The starting design is a nanobody (VHH) of 125 residues, modelled against a CdiI immunity protein domain-containing protein from Gammaproteobacteria. It has no reliable resting place on that target.

Target: MKDFINIHDYIISSEIVGDWDGQEEEVTDRINSMIHQAYNMFPEDVSTESAEKLFDELWAAVAGQEFVIEAEYDELESWLDTFVRQKLDEIEYD

Starting design: QVQLQESGGGTVQPGGSLKLSCSAAPEIAARAKQMGWFRQAPGQEREFVAGIYWREGYAYYADSVKGRFTISRDNAMNAVYLQMNSVKAEDTAVYYCAATTSSFILRSSEEYDYWGQGTQVTVSS

Computed backbone of the complex, before any changes:
């Protein structure tokens, strides 16, 4: 259930984002922002297993990808909304 | 007018502590996803101090205040706070409470939608 998901367990540090030529904090902020948005989109009955799968897939989709820093905030927000909706349809019925 | 209202500013000695409060009008509290504190010293741009996710409670800070300042919120009171410890002369500024409807961590004043009128903090020996 959503109330059992501690979002602080999924917040990342700049140590794991790799080299971004001085933009590591911004990349970290953007990824953590996406984690917060995804959390807010979870249905109340989401399982911890499904949430973990989604967060893992989100990381796989954004790690090292230049669009994370190159996109405008509203473009990134829209991309994330689409990503989360598709993933919730795929994994919450596992 | 619907506003954010700061309080708790004043004069404090170096190394001392001060707690700022911000009261959010109900319609701002209902819309905001994040609250934050900014500050502006004379002749400088408004600079980010601390932010917090209103519902989740995750806090983040400017490097210059990490370990000394703590942001917190009380959703029942529609309030956000800034506990300032180990203050330095460079902390002297007008402190502004701010709110945004964005889910994205924003450290730039241009990205915040709602603002208080500010409260003066003066660190003097």
């Amino acid at each position: 259930m959503k109330d059992f998901i501690n979002i602080h367990d999924y917040i990342i540090s700049s140590e794991i984002v790799g080299d971004w030529d001085g933009q590591e904090e911004e990349v970290t902020d953007r990824i953590n922002s996406m984690i917060h948005q995804a959390y807010n989109m979870f249905p109340e009955d989401v399982s911890t297993e499904s949430a973990e799968k989604l967060f893992d897939e989100l990381w796989a989709a954004v790690a090292g990808q230049e669009f994370v820093i190159e996109a405008e905030y509203d473009e990134l927000e829209s991309w994330l909304d689409t990503f989360v909706r598709q993933k919730l349809d795929e994994i919450e019925y596992d | 007018q619907v506003q954010l209202q700061e309080s708790g500013g004043g004069t404090v000695q170096p190394g001392g502590s001060l707690k700022l409060s911000c009261s959010a009008a109900p319609e701002i509290a209902a819309r905001a996803k994040q609250m934050g504190w900014f500050r502006q010293a004379p002749g400088q741009e408004r600079e980010f101090v601390a932010g917090i996710y209103w519902r989740e409670g995750y806090a983040y800070y400017a490097d210059s205040v990490k370990g000394r300042f703590t942001i917190s919120r009380d959703n029942a009171m529609n309030a956000v706070y800034l506990q300032m410890n180990s203050v330095k002369a460079e902390d002297t500024a007008v402190y502004y409470c701010a709110a945004t409807t964005s889910s994205f961590i924003l450290r730039s004043s241009e990205e915040y939608d709602y603002w208080g009128q500010g409260t003066q903090v003066t660190v003097s020996s």

Every structure and change in binding here is a prediction, not a measurement. Residues are numbered sequentially along each chain, rather than by an antibody scheme. Each trial makes swaps in the binder and is compared with the running best, which changes only when a variant beats it.

Problem: Is predicted binding to the target enhanced by E56→S, in CDR2?

Solution: Yes, enhanced, and this becomes the running best. The binder now settles into place, with S56 hydrogen bonding to target H36, resting against it, and making a backbone hydrogen bond to target H8. A small polar side chain probably fits here more easily than a long, charged glutamate.

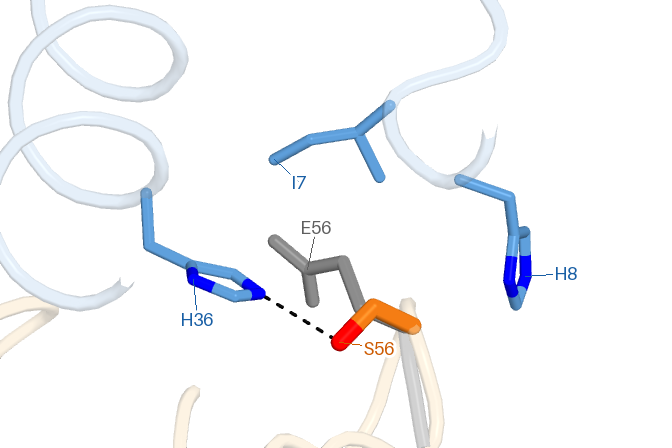
E56→S near target I7, H8 and H36, with the old binder laid onto the new pose (old side chain gray, new one orange, target residues blue). Here and below, any dashes link polar atoms that lie close in one sampled model; a bond that most other predictions lack is treated as absent in the text.

Problem: Does F104→W, in CDR3, improve modelled complementarity with the target?

Solution: Yes, predicted binding improves greatly, and the swap is kept. Phenylalanine lay against target S33, M34, Q37, Y73, L76 and E77. Tryptophan keeps these, reaches target R30 and hydrogen bonds to E77, so its larger ring and NH donor likely both help. Binder R107 also comes to rest on target E25, while binder K66 loses its salt bridge there.

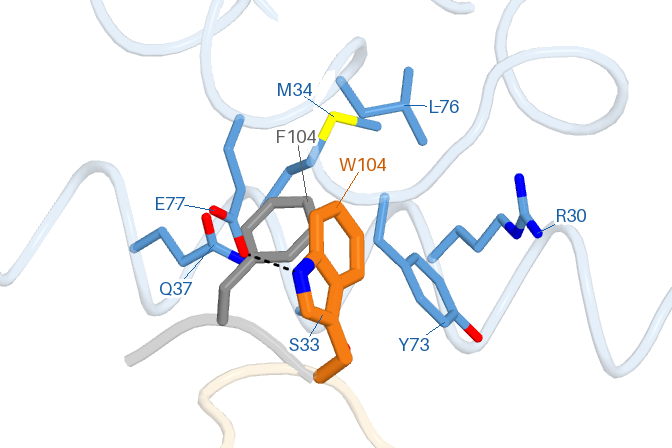
F104→W among target R30, S33, M34, Q37, Y73, L76 and E77.

Problem: Going by the predictions, would I regret ordering Y53→F + W104→F?

Solution: Probably; computed binding gets much worse. In CDR2, F53 still leans on target H36 but lacks the hydroxyl for tyrosine's hydrogen bond to target S33. F104 gives up target R30, Q37 and the hydrogen bond to E77, and binder S56 loses its backbone bond to target H8. This trial cannot divide the blame between the swaps.

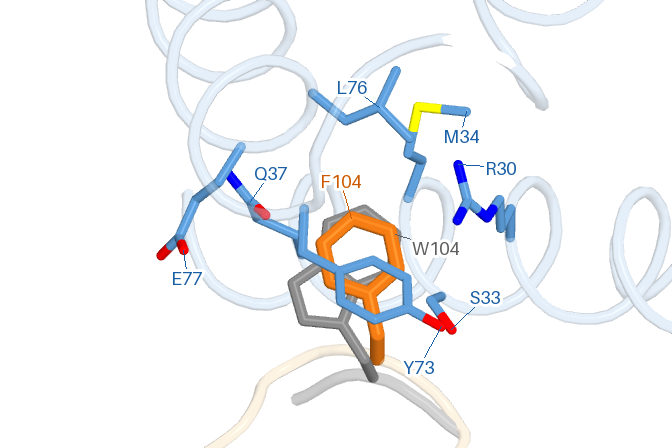
W104→F among target R30, S33, M34, Q37, Y73, L76 and E77.

Problem: Is predicted binding enhanced by S103→R, in CDR3?

Solution: No, greatly diminished. Serine sat against target Q37, whereas the arginine variant finds no dependable pose. A long, charged side chain may be hard to accommodate beside binder W104.

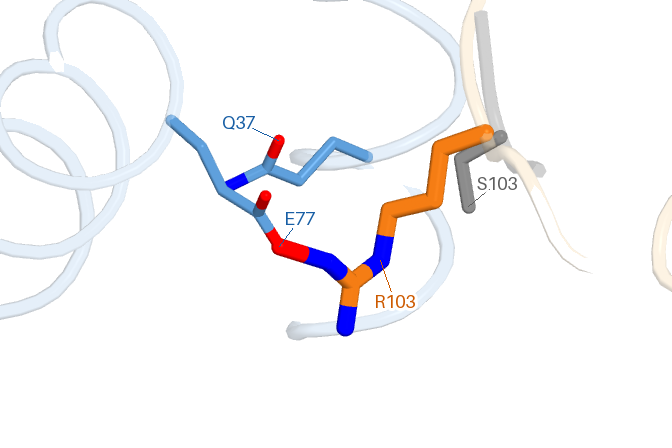
S103→R near target Q37 and E77.

Problem: Does W104→S improve the modelled fit?

Solution: No, predicted binding worsens sharply, and the binder's placement becomes uncertain. Serine is presumably far too small to cover the surface around target M34, Y73 and L76 that tryptophan occupied.

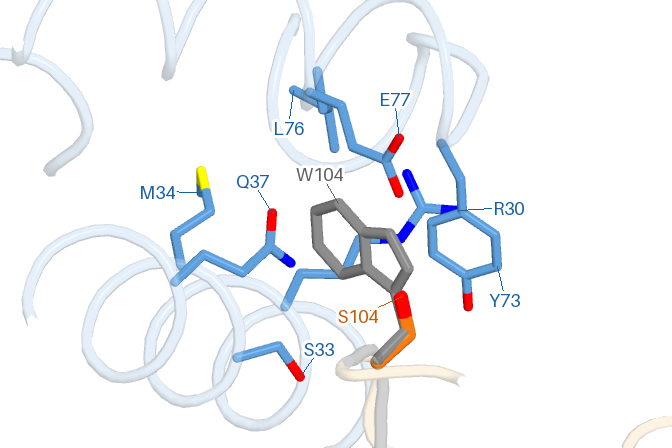
W104→S, laid onto the earlier design's pose, with target R30, S33, M34, Q37, Y73, L76 and E77.

Problem: Is Y53→H + R107→H something I'd regret ordering, on computed binding?

Solution: Probably; it gets much worse, with no clear pose. Y53 had engaged target S33 and H36, and R107, in CDR3, had formed salt bridges with target E25 and D29. Histidine is shorter than either and mostly uncharged, so either swap could be responsible.

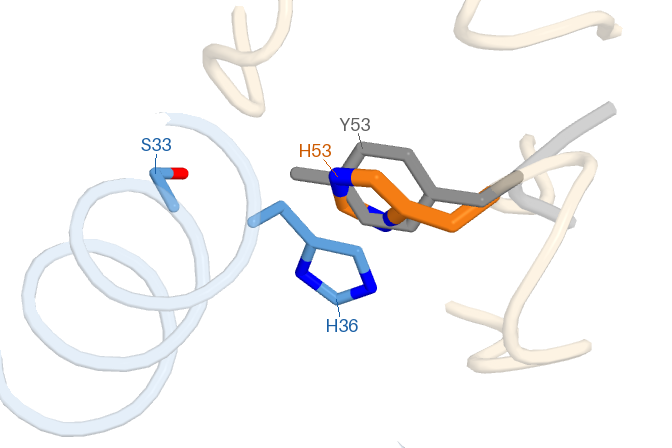
Y53→H near target S33 and H36.

Problem: Is predicted binding enhanced by S103→L + S108→R, both in CDR3?

Solution: Yes, enhanced, and both swaps join the running best. Leucine retains serine's contact with target Q37 and extends to target N40. Position 108 has no lasting contact before or after. In CDR2, R55 gains a salt bridge to target D3, and both packs and hydrogen bonds with target Y39. Leucine's extra packing is a plausible cause, but neither swap is tested alone.

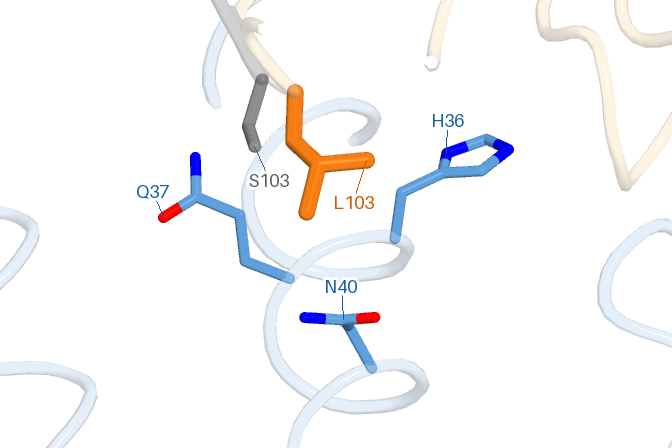
S103→L near target H36, Q37 and N40.

Problem: Does Y58→A, in CDR2, improve modelled complementarity?

Solution: No, predicted binding worsens greatly. Tyrosine lay across target H8, I11 and H36 and hydrogen bonded to target N32; alanine only grazes the histidines. Binder Y53 loses its bond to target S33, and binder R55 its bonds to target D3 and Y39, suggesting that the ring steadies the loop. Closer contact between binder L106 and target Y73 does not compensate.

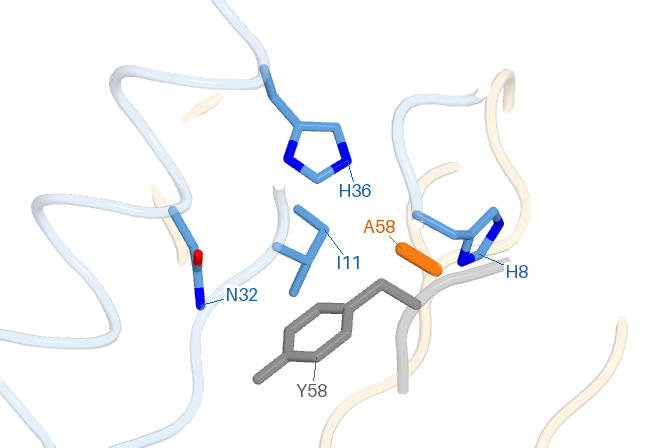
Y58→A near target H8, I11, N32 and H36.

Problem: Would the predictions make me regret ordering Y58→H?

Solution: Probably; computed binding gets much worse. Histidine keeps target I11 and H36 but misses H8 and N32. Binder Y53 again loses its bond to target S33, and binder R55 leaves target Y39. A smaller ring apparently cannot span this site.

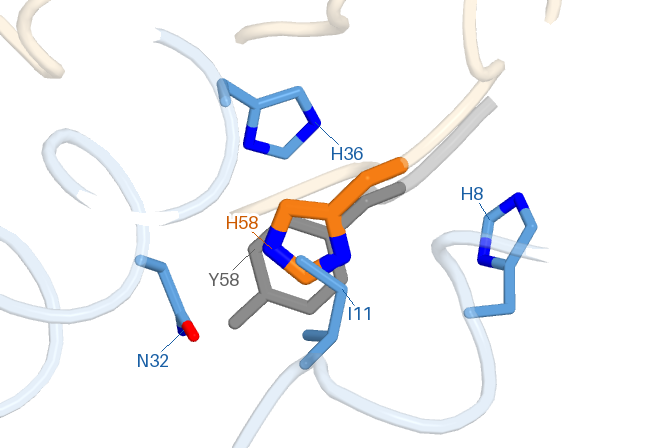
Y58→H near target H8, I11, N32 and H36.

Problem: Is predicted binding enhanced by Y53→R + L106→V?

Solution: No, greatly diminished, and no convincing pose remains. L106, in CDR3, only brushed target Y73, while Y53 engaged target S33 and H36. That makes losing the tyrosine the likelier cause, though the swaps are not separated.

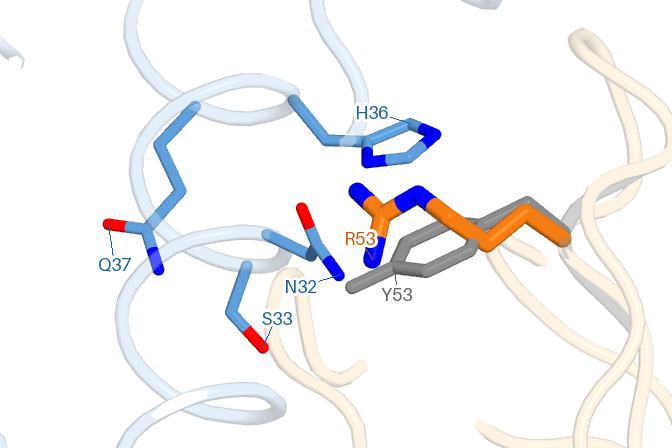
Y53→R, laid onto the earlier design's pose, with target N32, S33, H36 and Q37.

Problem: Does W104→F, on its own, improve the modelled fit?

Solution: No, predicted binding worsens sharply. Phenylalanine keeps target S33, Y73, L76 and E77, but loses R30, M34, Q37 and the hydrogen bond to E77. Binder Y53 and R55 also lose their bonds to target S33, D3 and Y39. New contacts, binder R55 with target E44 and binder L106 with target Y73, fail to make up for this. An aromatic ring alone seems insufficient here.

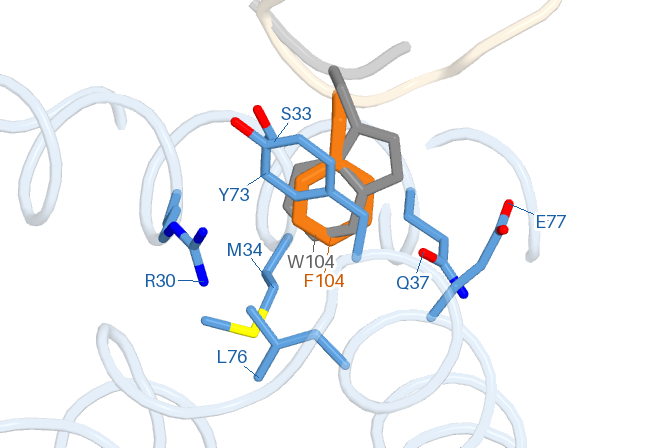
W104→F beside target R30, S33, M34, Q37, Y73, L76 and E77.

Problem: Is R55→I + S56→N something I'd regret ordering, on computed binding?

Solution: Probably; it gets much worse. Isoleucine can form neither arginine's salt bridge to target D3 nor its hydrogen bond to target Y39, and makes no stable contact. Asparagine preserves serine's bonds to target H8 and H36 but loses its packing on target I7. More contact is lost at 55, although either swap may contribute.

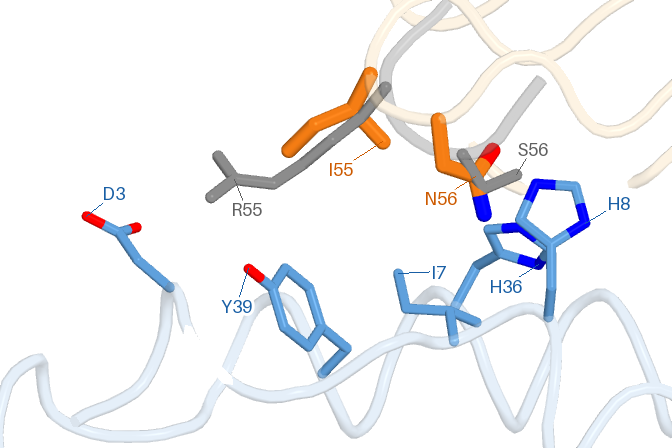
R55→I + S56→N near target D3, I7, H8, H36 and Y39.

Problem: Is predicted binding enhanced by Y58→Q?

Solution: No, greatly diminished. Glutamine still touches target H8, I11 and H36, but the hydrogen bond to target N32 disappears. Binder Y53 loses its bond to target S33, and binder W104 loses target Q37 and its bond to E77. A flexible chain apparently cannot replace tyrosine's rigid ring and hydroxyl.

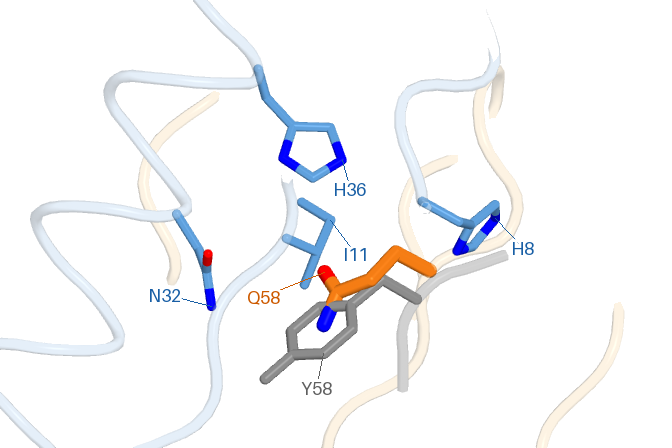
Y58→Q near target H8, I11, N32 and H36.

Problem: Does L106→Y improve modelled complementarity?

Solution: No, predicted binding worsens. Tyrosine packs against target Y73, which leucine hardly reached. Binder I105 gains a backbone bond to that residue, and binder Y58 leans on target N32. However, binder Y53 loses its bond to target S33, binder S56 leaves target I7, and binder W104 leaves target R30. The bulkier ring may shift the binder enough to outweigh the gains.

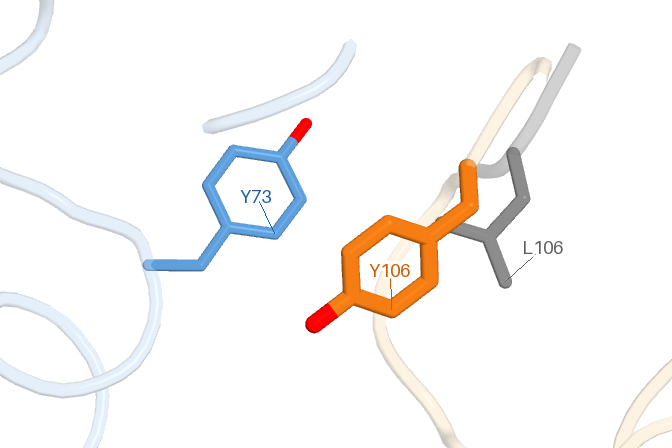
L106→Y beside target Y73.

Problem: Going by the predictions, would I regret ordering S56→Y?

Solution: Probably; computed binding gets much worse. Tyrosine keeps the backbone bond to target H8, lies against target H36 and Y39, and hydrogen bonds to target N40. Yet serine's contact with target I7 and bond to H36 vanish, along with binder Y53's bond to target S33 and binder R55's bonds to target D3 and Y39. The large ring probably crowds its neighbors.

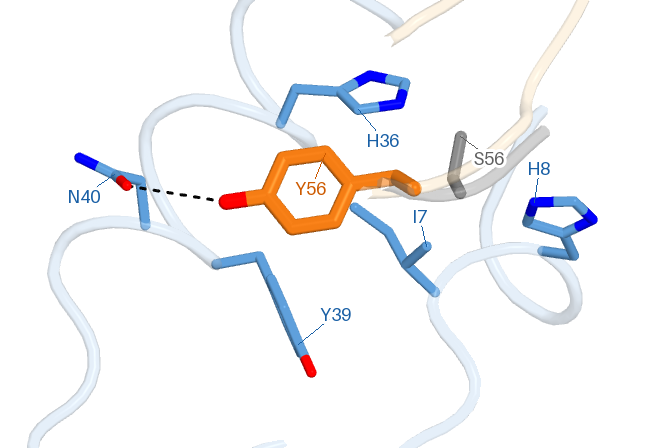
S56→Y near target I7, H8, H36, Y39 and N40.

Problem: Is predicted binding enhanced by R107→N?

Solution: No, greatly diminished, and the pose becomes unreliable. Arginine paired with the acidic target residues E25 and D29. Asparagine, like the histidine tried earlier, lacks its reach and firm positive charge, which likely explains the loss.

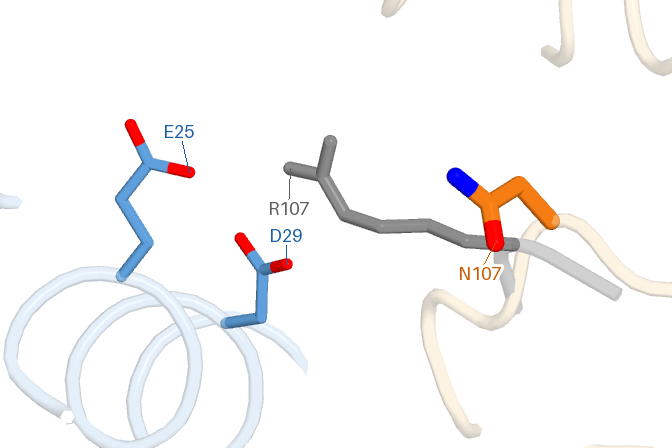
R107→N near target E25 and D29.

Problem: Does Y53→T improve the modelled fit?

Solution: No, predicted binding worsens sharply, leaving no settled pose. Threonine has a hydroxyl but is probably too short to reach target S33 while covering target H36. This lone swap shows that position 53 matters in its own right.

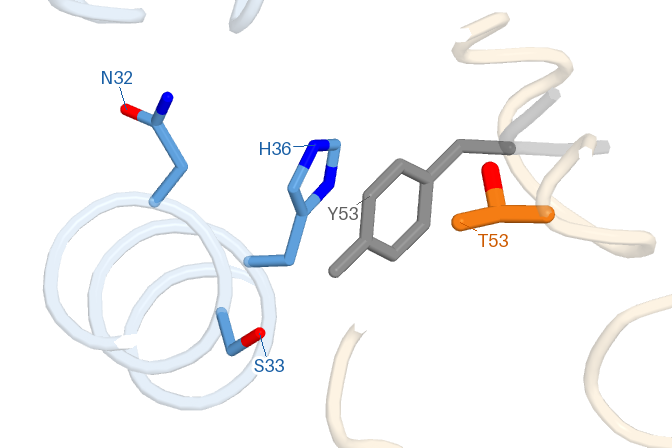
Y53→T near target N32, S33 and H36.

Problem: Is Y58→R something I'd regret ordering, on computed binding?

Solution: Probably; it gets much worse, and the binder has no definite placement. Arginine offers length, but puts a flexible, charged chain where a ring covered target H8, I11 and H36. All the replacements tried at 58 suggest a need for tyrosine's shape and its bond to target N32.

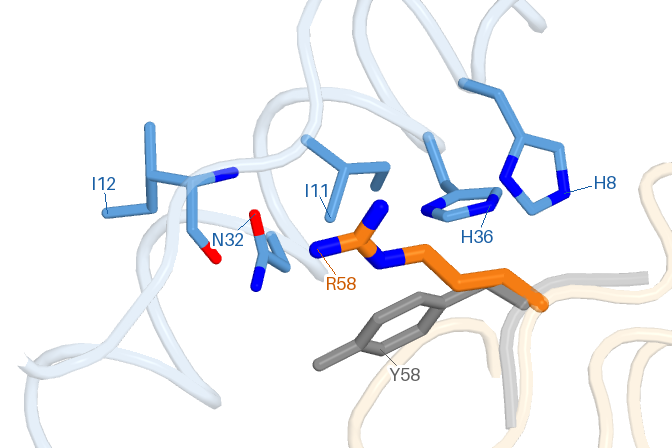
Y58→R, laid onto the earlier design's pose, with target H8, I11, I12, N32 and H36.

Problem: Is predicted binding enhanced by I105→L, in CDR3?

Solution: No, greatly diminished, with no trustworthy pose. Isoleucine rested on target D29 and made a backbone hydrogen bond to target S33. These contacts do not explain so large a loss from an isomer; branching near the backbone may help shape the loop.

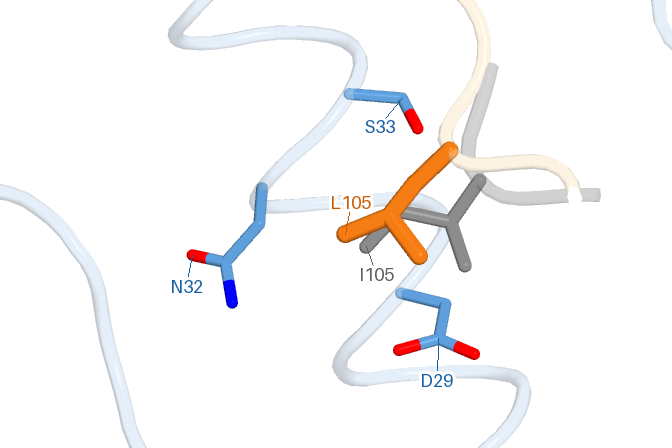
I105→L near target D29, N32 and S33.

The best design overall carries E56→S + S103→L + F104→W + S108→R. It has a confidently modelled interface and is predicted to bind far better than the start.

Final design: QVQLQESGGGTVQPGGSLKLSCSAAPEIAARAKQMGWFRQAPGQEREFVAGIYWRSGYAYYADSVKGRFTISRDNAMNAVYLQMNSVKAEDTAVYYCAATTSLWILRRSEEYDYWGQGTQVTVSS

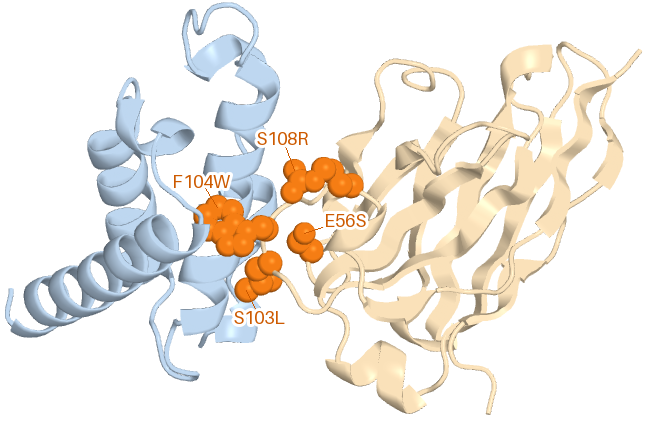
The whole final complex, with the target pale blue, the binder pale orange and side chains that differ from the start as orange spheres.

Against this largely helical site, the predictions favor a binder that engages through both CDR2 and CDR3. In CDR3, they favor tryptophan at 104, spread over target M34, Y73, L76 and their neighbors and hydrogen bonded to E77. They also favor isoleucine at 105, and a long positive side chain at 107 for target E25 and D29. Leucine at 103 appears suitable, though it was tested only together with R108.

In CDR2, they favor tyrosines at 53 and 58, which pack on target H36 and hydrogen bond to target S33 and N32 respectively, and a small polar serine at 56. Arginine at 55 appears to suit target D3 and Y39. Binder D63, in the framework, lies near the like-charged target E25, a possible weakness left untested.

The predictions argue against replacing W104, Y53 or Y58, removing the charge at 107, or placing arginine at 103 or leucine at 105. Bulky rings at 56 and 106 also fare poorly, making new contacts while established ones are lost.